# Nanobody design against an Actinomycetes helix-turn-helix regulator

The target is a helix-turn-helix transcriptional regulator from Actinomycetes: MSKELPNGTTSEDRRVGATLRNFRQMRGFKPDQFASEIGISRPYLANIEAGRRPLSDVLLARAAEVLRVEQIAIMIPAALPSEVA

The starting nanobody, numbered sequentially along its chain, is: QVQLQESGGGLVQAGGSLRLSCAASGSTSNIEVMGWYRQAPGKQRELVAAITSSGRAGYANSVKGRFTISRDNAANTVYLQMNSLKPEDTAVYYCNVLISIGPDSYERYWGQGTQVTVSS

Folding the sequences together gives this model.
């Protein structure tokens, strides 16, 4: 149940980071290019995508704009189709 | 196993307000995200608002500034305050929870839905 892992990572940070990386890859951005577009270093982006650092609200907004998706799509995985009870 | 109980839907005049509630019970220790989706007749289900266990909230652009999501972690209950309602908000609103079951592994649970009807 713990949300926190060693070195301060959380389940939320890992999930959001993985989602961000997937969107970046789907849009064809290389890590250096994407980091530059959102105003951070490549190592910092790597840490975010791995869940070692949180994706801040400011960076979330920038990432969503560059990727052309809504911020909520990065925060929350898409609902699975046909799982309505 | 998680059960979701929604309440608070109904009929309201345009410009009015409603507050939806959804209580989660059962195996609730690993709830990562609670949120609301809606589906209008003839349309696809869409995400309306969601809130994470850390309290970060997100909204669809169509409801920003009018809807507020909040969460009572002790009660495992999520609320959606819907203000300045418009006829286009008419839909069945579904509560949804995302449960973590392992690294990068999740399960979703859905409520039965509650009807919101906004008359002009």
């Amino acid at each position: 149940m713990s949300k926190e892992l060693p070195n301060g990572t959380t389940s939320e940070d890992r999930r959001v980071g993985a989602t961000l990386r997937n969107f970046r890859q789907m849009r064809g951005f290389k890590p250096d290019q994407f980091a530059s577009e959102i105003g951070i270093s490549r190592p910092y982006l790597a840490n975010i995508e791995a869940g070692r650092r949180p994706l801040s609200d400011v960076l979330l907004a920038r990432a969503a704009e560059v990727l052309r998706v809504e911020q909520i799509a990065i925060m929350i995985p898409a609902a699975l189709p046909s799982e309505v009870a | 196993q998680v059960q979701l109980q929604e309440s608070g839907g109904g009929l309201v005049q345009a410009g009015g307000s409603l507050r939806l509630s959804c209580a989660a019970s059962g195996s609730t220790s690993n709830i990562e995200v609670m949120g609301w989706y809606r589906q209008a007749p003839g349309k696809q289900r869409e995400l309306v608002a969601a809130i994470t266990s850390s309290g970060r909230a997100g909204y669809a652009n169509s409801v920003k500034g009018r809807f507020t999501i909040s969460r009572d972690n002790a009660a495992n209950t999520v609320y959606l305050q819907m203000n300045s309602l418009k006829p286009e908000d008419t839909a069945v609103y579904y509560c949804n929870v995302l449960i973590s079951i392992g690294p990068d592994s999740y399960e979703r649970y859905w409520g039965q839905g509650t009807q919101v009807t906004v008359s002009s």

All structures and binding effects here are computed, and only experiments could confirm them.

## Round 1: Thr52Gly

Thr52, in the binder's CDR2, lies against the target's Glu12 and hydrogen-bonds to it. Swapping it for glycine gives a large predicted gain, and Gly52 enters the working design.

Gly52 only grazes Glu12 and Arg15, but its neighbors rearrange. The binder's Val33 and Ala50 leave Ile76 for Arg15 and Ile72 respectively, Arg56 reaches Met75, and Arg108 loses a hydrogen bond to the Pro77 backbone. Removing a branched side chain probably lets the surfaces settle into a better fit.

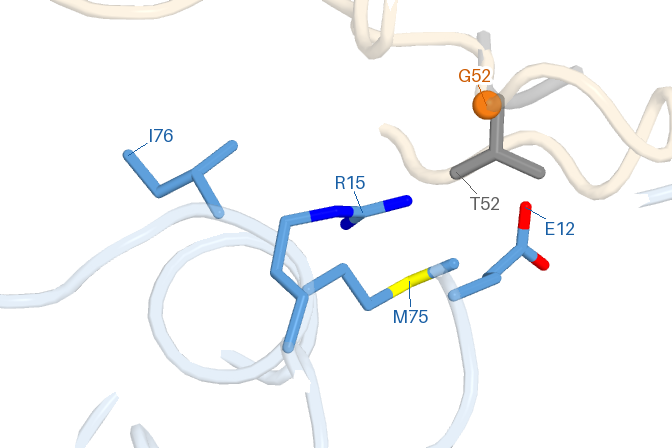
Thr52Gly near the target's Glu12, Arg15, Met75 and Ile76, with the old side chain gray, the new one orange and target residues blue. The close-ups each come from a single predicted structure, whose polar contacts are dashed; the description keeps to bonds found in a majority of the models.

## Round 2: Arg56Leu

The binder's Arg56, in CDR2, forms a salt bridge with Asp57, hydrogen-bonds to the Leu55 backbone and rests on Met75. With leucine here, predicted binding is greatly reduced.

Leu56 touches the target's Val16, Asp57, Leu60 and Met75, but cannot make either polar bond. The binder's Asp104 also loses its salt bridge to Arg14. Nonpolar contact seems a poor substitute for arginine's charged tip, and Arg56 stays.

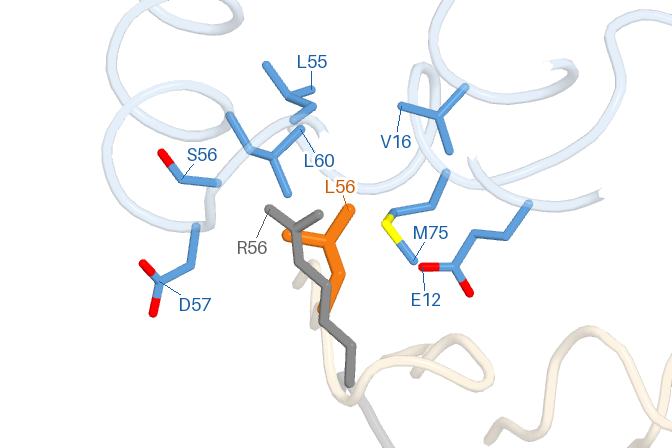
Arg56Leu among the target's Val16, Leu55, Asp57, Leu60 and Met75.

## Round 3: Ser53Asn and Tyr59Phe

Both swaps fall in CDR2, where Ser53 hydrogen-bonds to the target's Ser2 and Tyr59 brushes Ile72. The pair is disfavored by the calculation and is dropped.

Asn53 still bonds to Ser2, now also through its backbone, and Phe59 remains marginal. The binder's Val33 and Ala50 slip back to Ile76, partly reversing the rearrangement of round 1. That may explain the loss, though neither swap can be blamed individually.

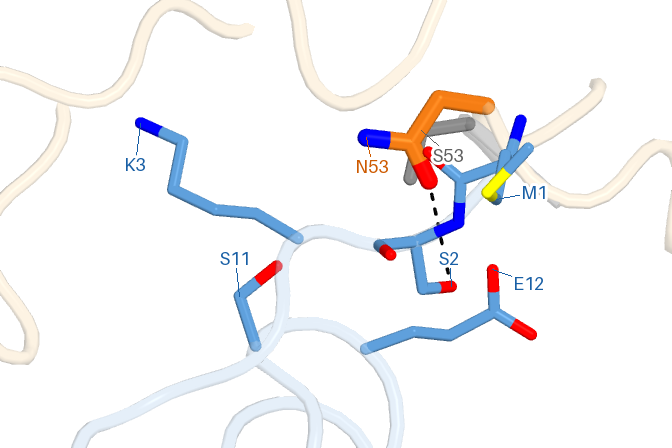
Ser53Asn beside the target's Met1, Ser2, Lys3 and Glu12.

## Round 4: Ser53Lys

Lysine now replaces the binder's Ser53, the hydrogen-bond partner of the target's Ser2. Predicted binding is essentially unchanged, so serine remains.

Lys53 gives up that bond and only skims Glu12, while the binder's Asp104 loses its salt bridge to Arg14. The bond to the target's probably flexible N-terminus appears dispensable.

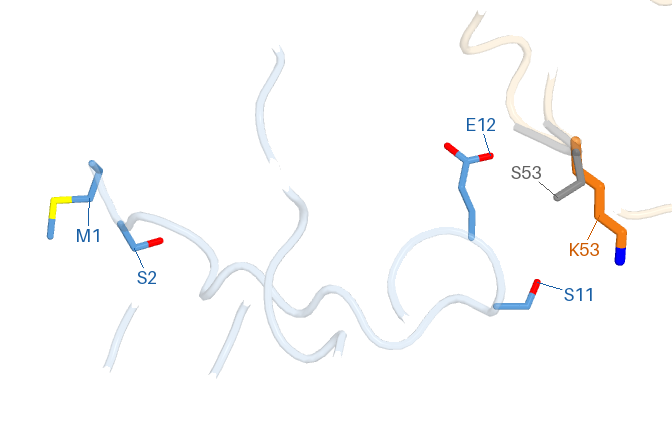
Ser53Lys with the target's Met1, Ser2, Ser11 and Glu12.

## Round 5: Glu32Tyr

In CDR1, Glu32 hydrogen-bonds to the target's Ser11 and lies along Arg15, forming a salt bridge with it. The tyrosine variant is a far poorer predicted binder and is set aside.

No reliable binding arrangement emerges, so its contacts cannot be described. A carboxylate can satisfy both a hydroxyl and a positive charge on this helix, which a bulky, neutral ring probably cannot.

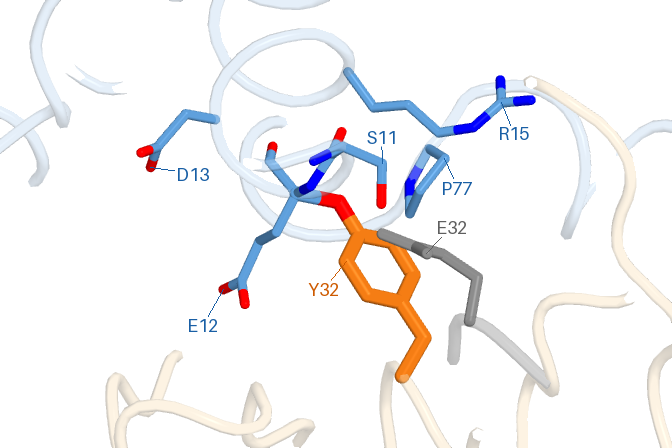
Glu32Tyr near the target's Ser11, Glu12 and Arg15.

## Round 6: Tyr59Ile

The binder's Tyr59, in only light contact with the target's Ile72, becomes isoleucine. The modelled interface deteriorates, and tyrosine is kept.

Ile59 is equally peripheral, but the binder's Ala50 shifts from Ile72 to Ile76 and Tyr106 loses Pro77. Ala50 moved the same way in round 3, so Tyr59 may help position the binder indirectly.

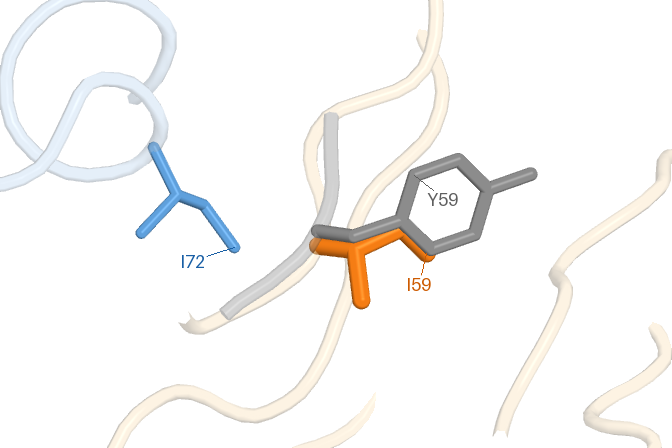
Tyr59Ile beside the target's Ile72.

## Round 7: Gly58Ile

Gly58, in CDR2, sits just within reach of the target's Ile72 and Met75. Isoleucine here brings a large predicted loss and is not adopted.

The complex can no longer be modelled with confidence. Although the target patch is hydrophobic, the gap is probably too shallow for a large, branched side chain.

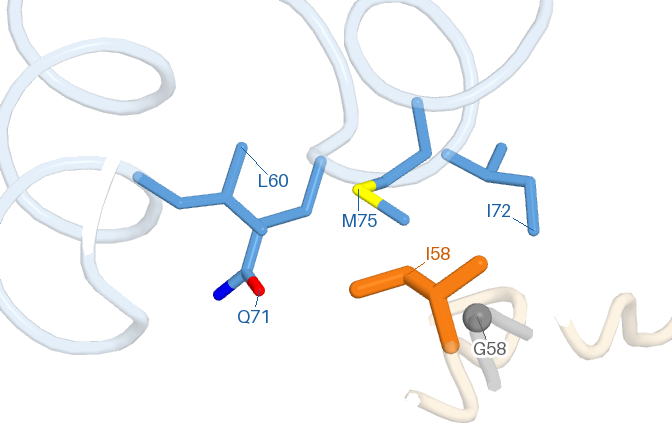
Gly58Ile facing the target's Leu60, Gln71, Ile72 and Met75.

## Round 8: Asp104Asn

Asp104, in CDR3, forms a salt bridge with the target's Arg14. Asparagine preserves its shape without the charge. Predicted binding is reduced, so aspartate stays.

Asn104 hardly meets Arg14, and the binder's Ala50 loses Ile72. Leaving Arg14 without an acidic partner may contribute, although the same bridge vanished in round 4 at no clear cost.

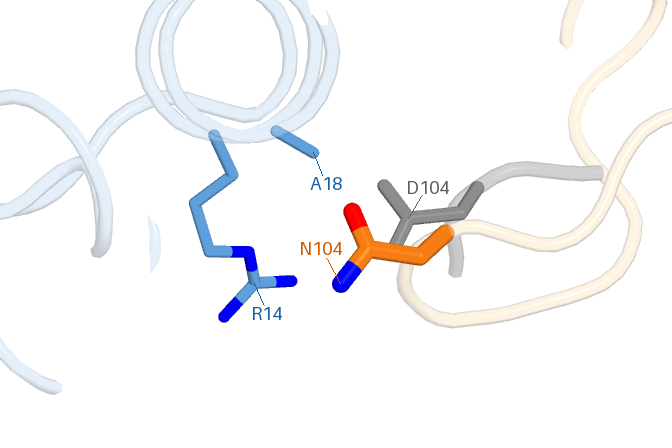
Asp104Asn with the target's Arg14 and Ala18.

## Round 9: Glu32Tyr and Tyr109Val

Tyrosine again replaces the binder's Glu32, the partner of Ser11 and Arg15, while valine replaces CDR3's Tyr109, which leans on the target's Val84. The calculation strongly disfavors the combination, and neither swap is kept.

Again there is no trustworthy model of the complex. Glu32Tyr alone was enough to cause this, so little can be learned about Val109.

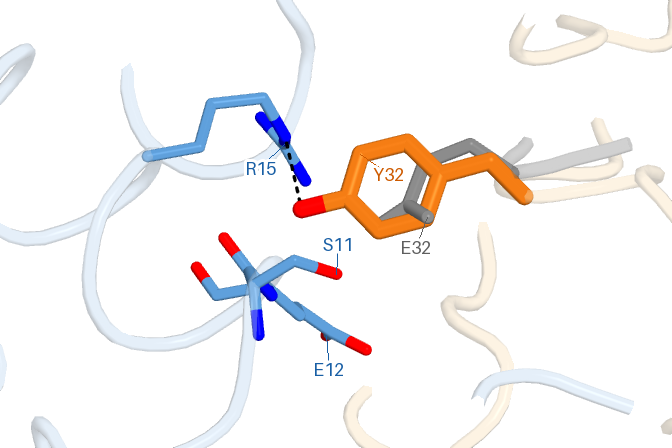
Glu32Tyr alongside the target's Ser11, Glu12 and Arg15.

## Round 10: Pro103Ala and Tyr106Phe

In CDR3, Pro103 grazes the target's Arg14, and Tyr106 rests against Arg15 and Pro77. The double swap produces a large predicted loss and is discarded.

Ala103 still brushes Arg14, while Phe106 keeps Arg15 but loses Pro77. So small a change in contacts hardly explains the result. The missing hydroxyl or a looser loop could matter, but their effects are not separated.

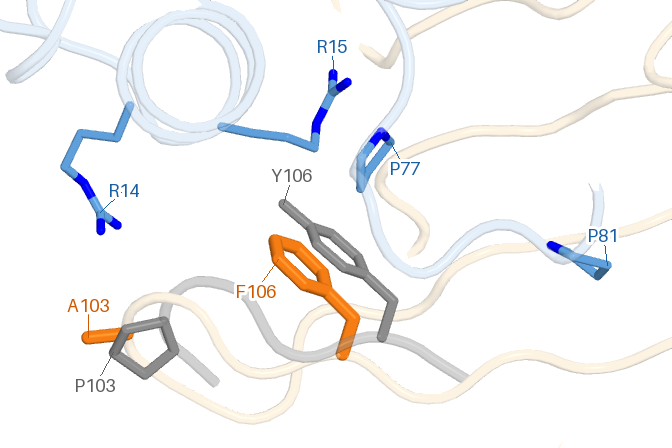
Pro103Ala and Tyr106Phe with the target's Arg14, Arg15, Pro77 and Pro81.

## Round 11: Asp104Glu

The binder's Asp104, paired with the target's Arg14, keeps its charge but grows by one methylene group. The modelled interface deteriorates sharply, and the working design retains aspartate.

Glu104 lies against Ala18 and forms a salt bridge with Arg21 instead, while the binder's Ala50 moves from Ile72 to Ile76. The longer acid seems to overshoot Arg14 and may pull the binder out of position. Salt bridges are not necessarily interchangeable.

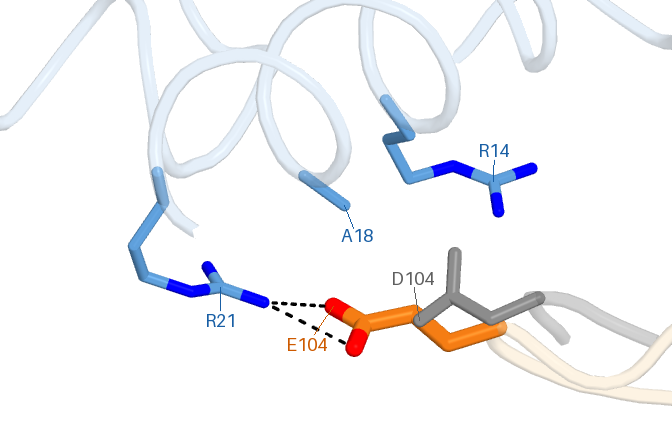
Asp104Glu among the target's Arg14, Ala18 and Arg21.

## Round 12: Ser100Glu

Ser100, in CDR3, has no consistent contact with the target. Glutamate here is favored by the calculation and joins the working design.

Glu100 forms a salt bridge with Arg14, and the binder's Asp104 is left merely brushing Ala18. Position 100 probably offers a better approach to this arginine, enough to outweigh a new like-charge encounter between the binder's Glu32 and the target's Glu12.

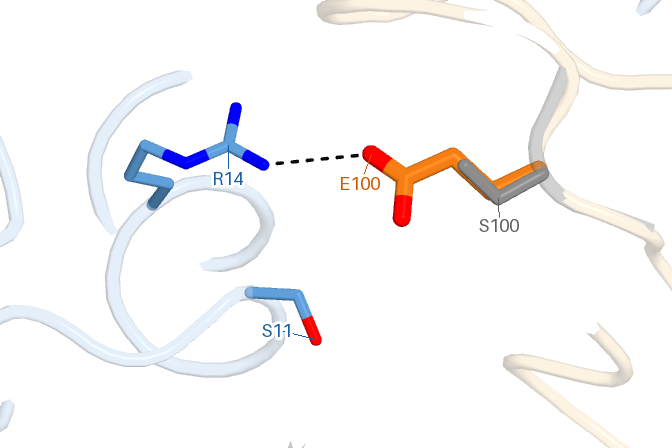
Ser100Glu with the target's Ser11 and Arg14.

## Round 13: Arg56Pro and Tyr109Pro

Prolines replace the binder's Arg56, which engages Leu55, Asp57 and Met75, and Tyr109, which contacts Val84. Predicted binding is greatly reduced, and both original residues remain.

The variant has no dependable placement on the target. Losing arginine's polar bonds was already costly in round 2, and either proline could also distort the backbone, so the blame cannot be divided.

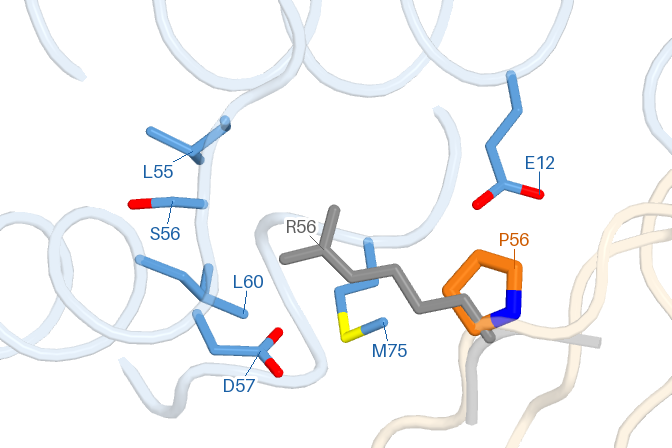
Arg56Pro, laid onto the earlier design's pose, near the target's Leu55, Asp57, Leu60 and Met75.

## Round 14: Ser53Asp and Asp104Leu

The binder's Ser53 now hydrogen-bonds to both Met1 and Ser2 of the target, while Asp104 only skims Ala18. Swapping both leaves predicted binding about level, and the working design stands.

Asp53 touches Ser2 without those bonds and approaches the like-charged Glu12. Leu104 lies against Arg14 and Ala18, and the binder's Glu32 is no longer close to Glu12. These effects may cancel or simply be small. With Glu100 serving Arg14, position 104 appears not to need a charge.

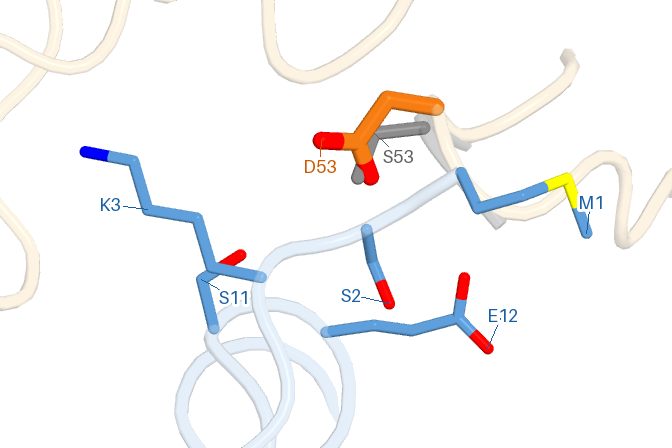
Ser53Asp near the target's Met1, Ser2, Lys3 and Glu12.

## Round 15: Asp104Asn and Ser105Ile

In CDR3, Asp104 lightly touches the target's Ala18, and Ser105 makes no lasting contact. The calculation shows no clear preference for the new pair, which is not carried forward.

Asn104 hydrogen-bonds to Arg14, while Ile105 stays uninvolved. The binder's Arg108 gains a salt bridge with Glu83, but Tyr106 loses Arg15 and Ser53 its bond to Ser2. Asparagine was costly in round 8, so its acceptance here may reflect Glu100 supplying the charge.

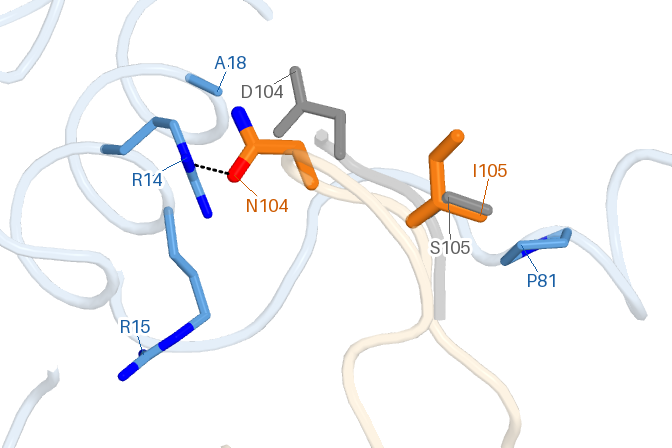
Asp104Asn and Ser105Ile with the target's Arg14, Arg15, Ala18 and Pro81.

## Round 16: Gly58Ala and Asp104Leu

The binder's Gly58 scarcely reaches Ile72 and Met75, and Asp104 scarcely reaches Ala18. With alanine and leucine in their places, the variant is a better predicted binder and becomes the working design.

Ala58 nestles against Ile72 and Met75, and Leu104 against Arg14 and Ala18. The binder's Glu32 gains contact with Ser11 and loses its like-charge encounter with Glu12, while Trp110 loses a hydrogen bond to Glu83. A methyl group plausibly fits where isoleucine did not, and leucine suits the nonpolar stem of arginine. This round alone cannot apportion the gain.

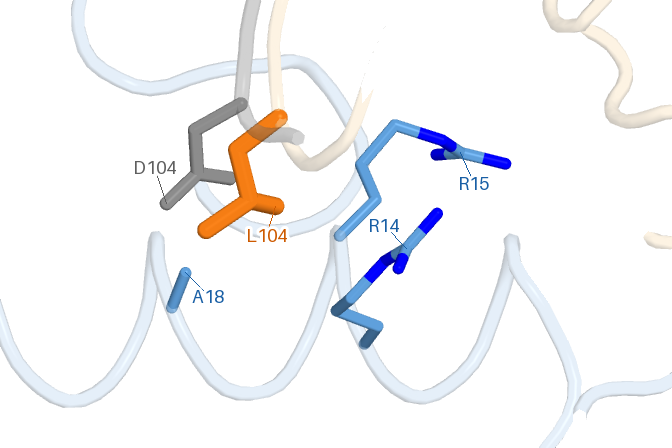
Asp104Leu against the target's Arg14, Arg15 and Ala18.

## Round 17: Pro103Val

Valine replaces CDR3's Pro103, which is at the edge of contact with the target's Arg14. There is no clear predicted gain or loss, so proline stays.

Val103 makes fuller contact with Arg14, apparently to little benefit. Proline's rigidity therefore seems inessential in this design.

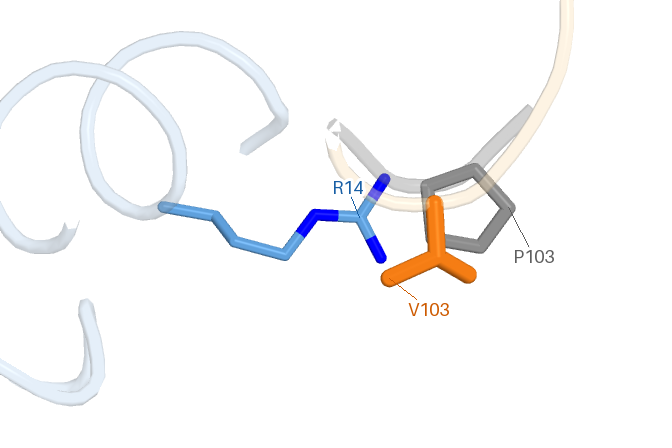
Pro103Val beside the target's Arg14.

## Round 18: Ile101Val

Ile101, a CDR3 residue with no stable target contact, is shortened to valine. Predicted binding is effectively unchanged, and isoleucine is retained.

Val101 is likewise clear of the target, as might be expected for a conservative swap outside the contact surface.

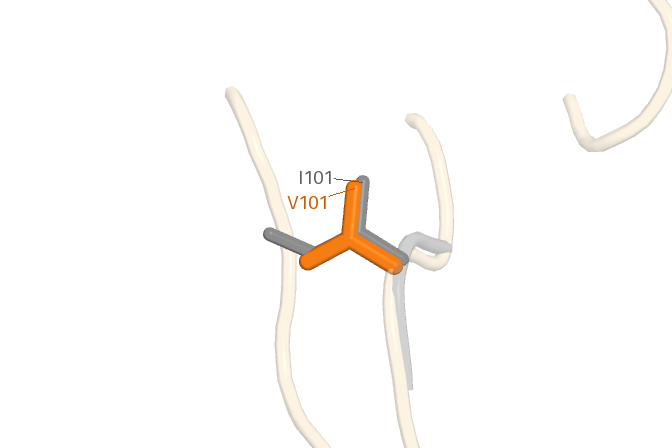
Ile101Val, with no target residue close enough to be drawn.

## Round 19: Ser53Asp

Aspartate alone replaces the binder's Ser53, which hydrogen-bonds to the target's Met1 and Ser2. The modelled interface is neither clearly better nor worse, and serine stays.

Asp53 again trades those bonds for simple contact with Ser2 and a place near Glu12, suggesting a tolerant position. This variant differs from that of round 14 only by Ala58, yet it matches a better working design. That points to Ala58 as the likely main source of the predicted gain in round 16.

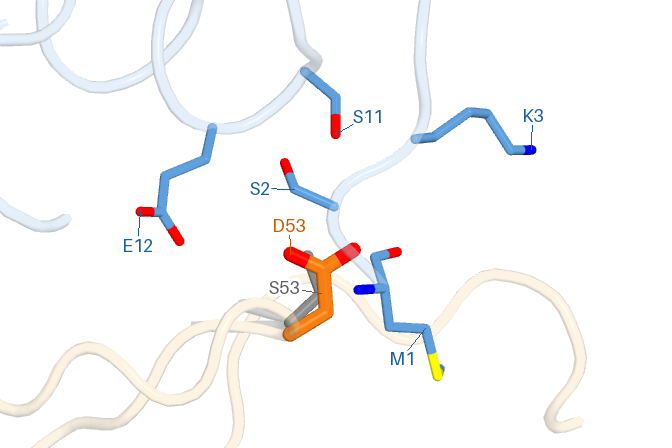
Ser53Asp with the target's Met1, Ser2, Ser11 and Glu12.

## The resulting design

The best design overall comes from round 16 and carries Thr52Gly, Gly58Ala, Ser100Glu and Asp104Leu. It is a far better predicted binder than the starting nanobody, with a confidently modelled interface.

Its sequence is: QVQLQESGGGLVQAGGSLRLSCAASGSTSNIEVMGWYRQAPGKQRELVAAIGSSGRAAYANSVKGRFTISRDNAANTVYLQMNSLKPEDTAVYYCNVLIEIGPLSYERYWGQGTQVTVSS

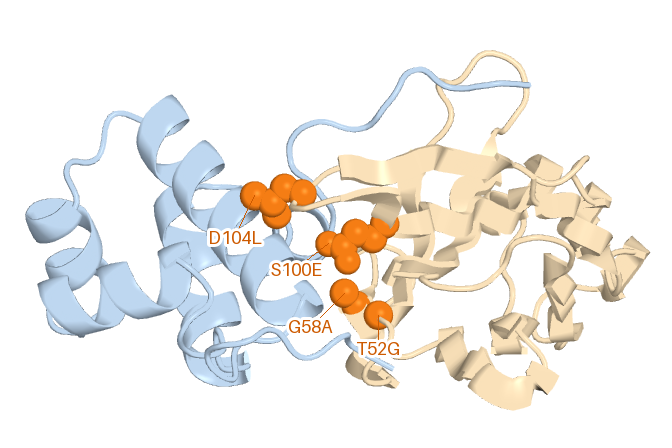
The whole final complex, with the target pale blue, the binder pale orange and side chains that differ from the start as orange spheres.

## What this target wants from a binder

The predictions favor well-placed charges. On the helix bearing the target's Ser11, Arg14 and Arg15, the binder's Glu32 serves Ser11 and Arg15, and Glu100 pairs with Arg14. Once Glu100 is present, leucine can occupy binder position 104 against Arg14 and Ala18. The target's Asp57 and Leu55 backbone call for the long, positive side chain of the binder's Arg56.

Small residues are favored in the CDR2 region facing the target: glycine at 52, near Glu12 and Arg15, and alanine at 58, against hydrophobic Ile72 and Met75. The binder's Leu47, Ala50, Leu98 and Tyr106 extend the nonpolar contact across Ile72, Ile76, Pro77 and Leu80. Tyr59 and Tyr106 are sensible to retain, although the evidence for Tyr106 comes only from a double swap. Binder positions 53, 101 and 103 accept some substitutions without predicted benefit.

The calculations argue against tyrosine at binder position 32, an uncharged residue at 56, a bulky one at 58, and a longer acid at 104 that abandons Arg14. They reward a close fit and the right charge partner more than added contact alone.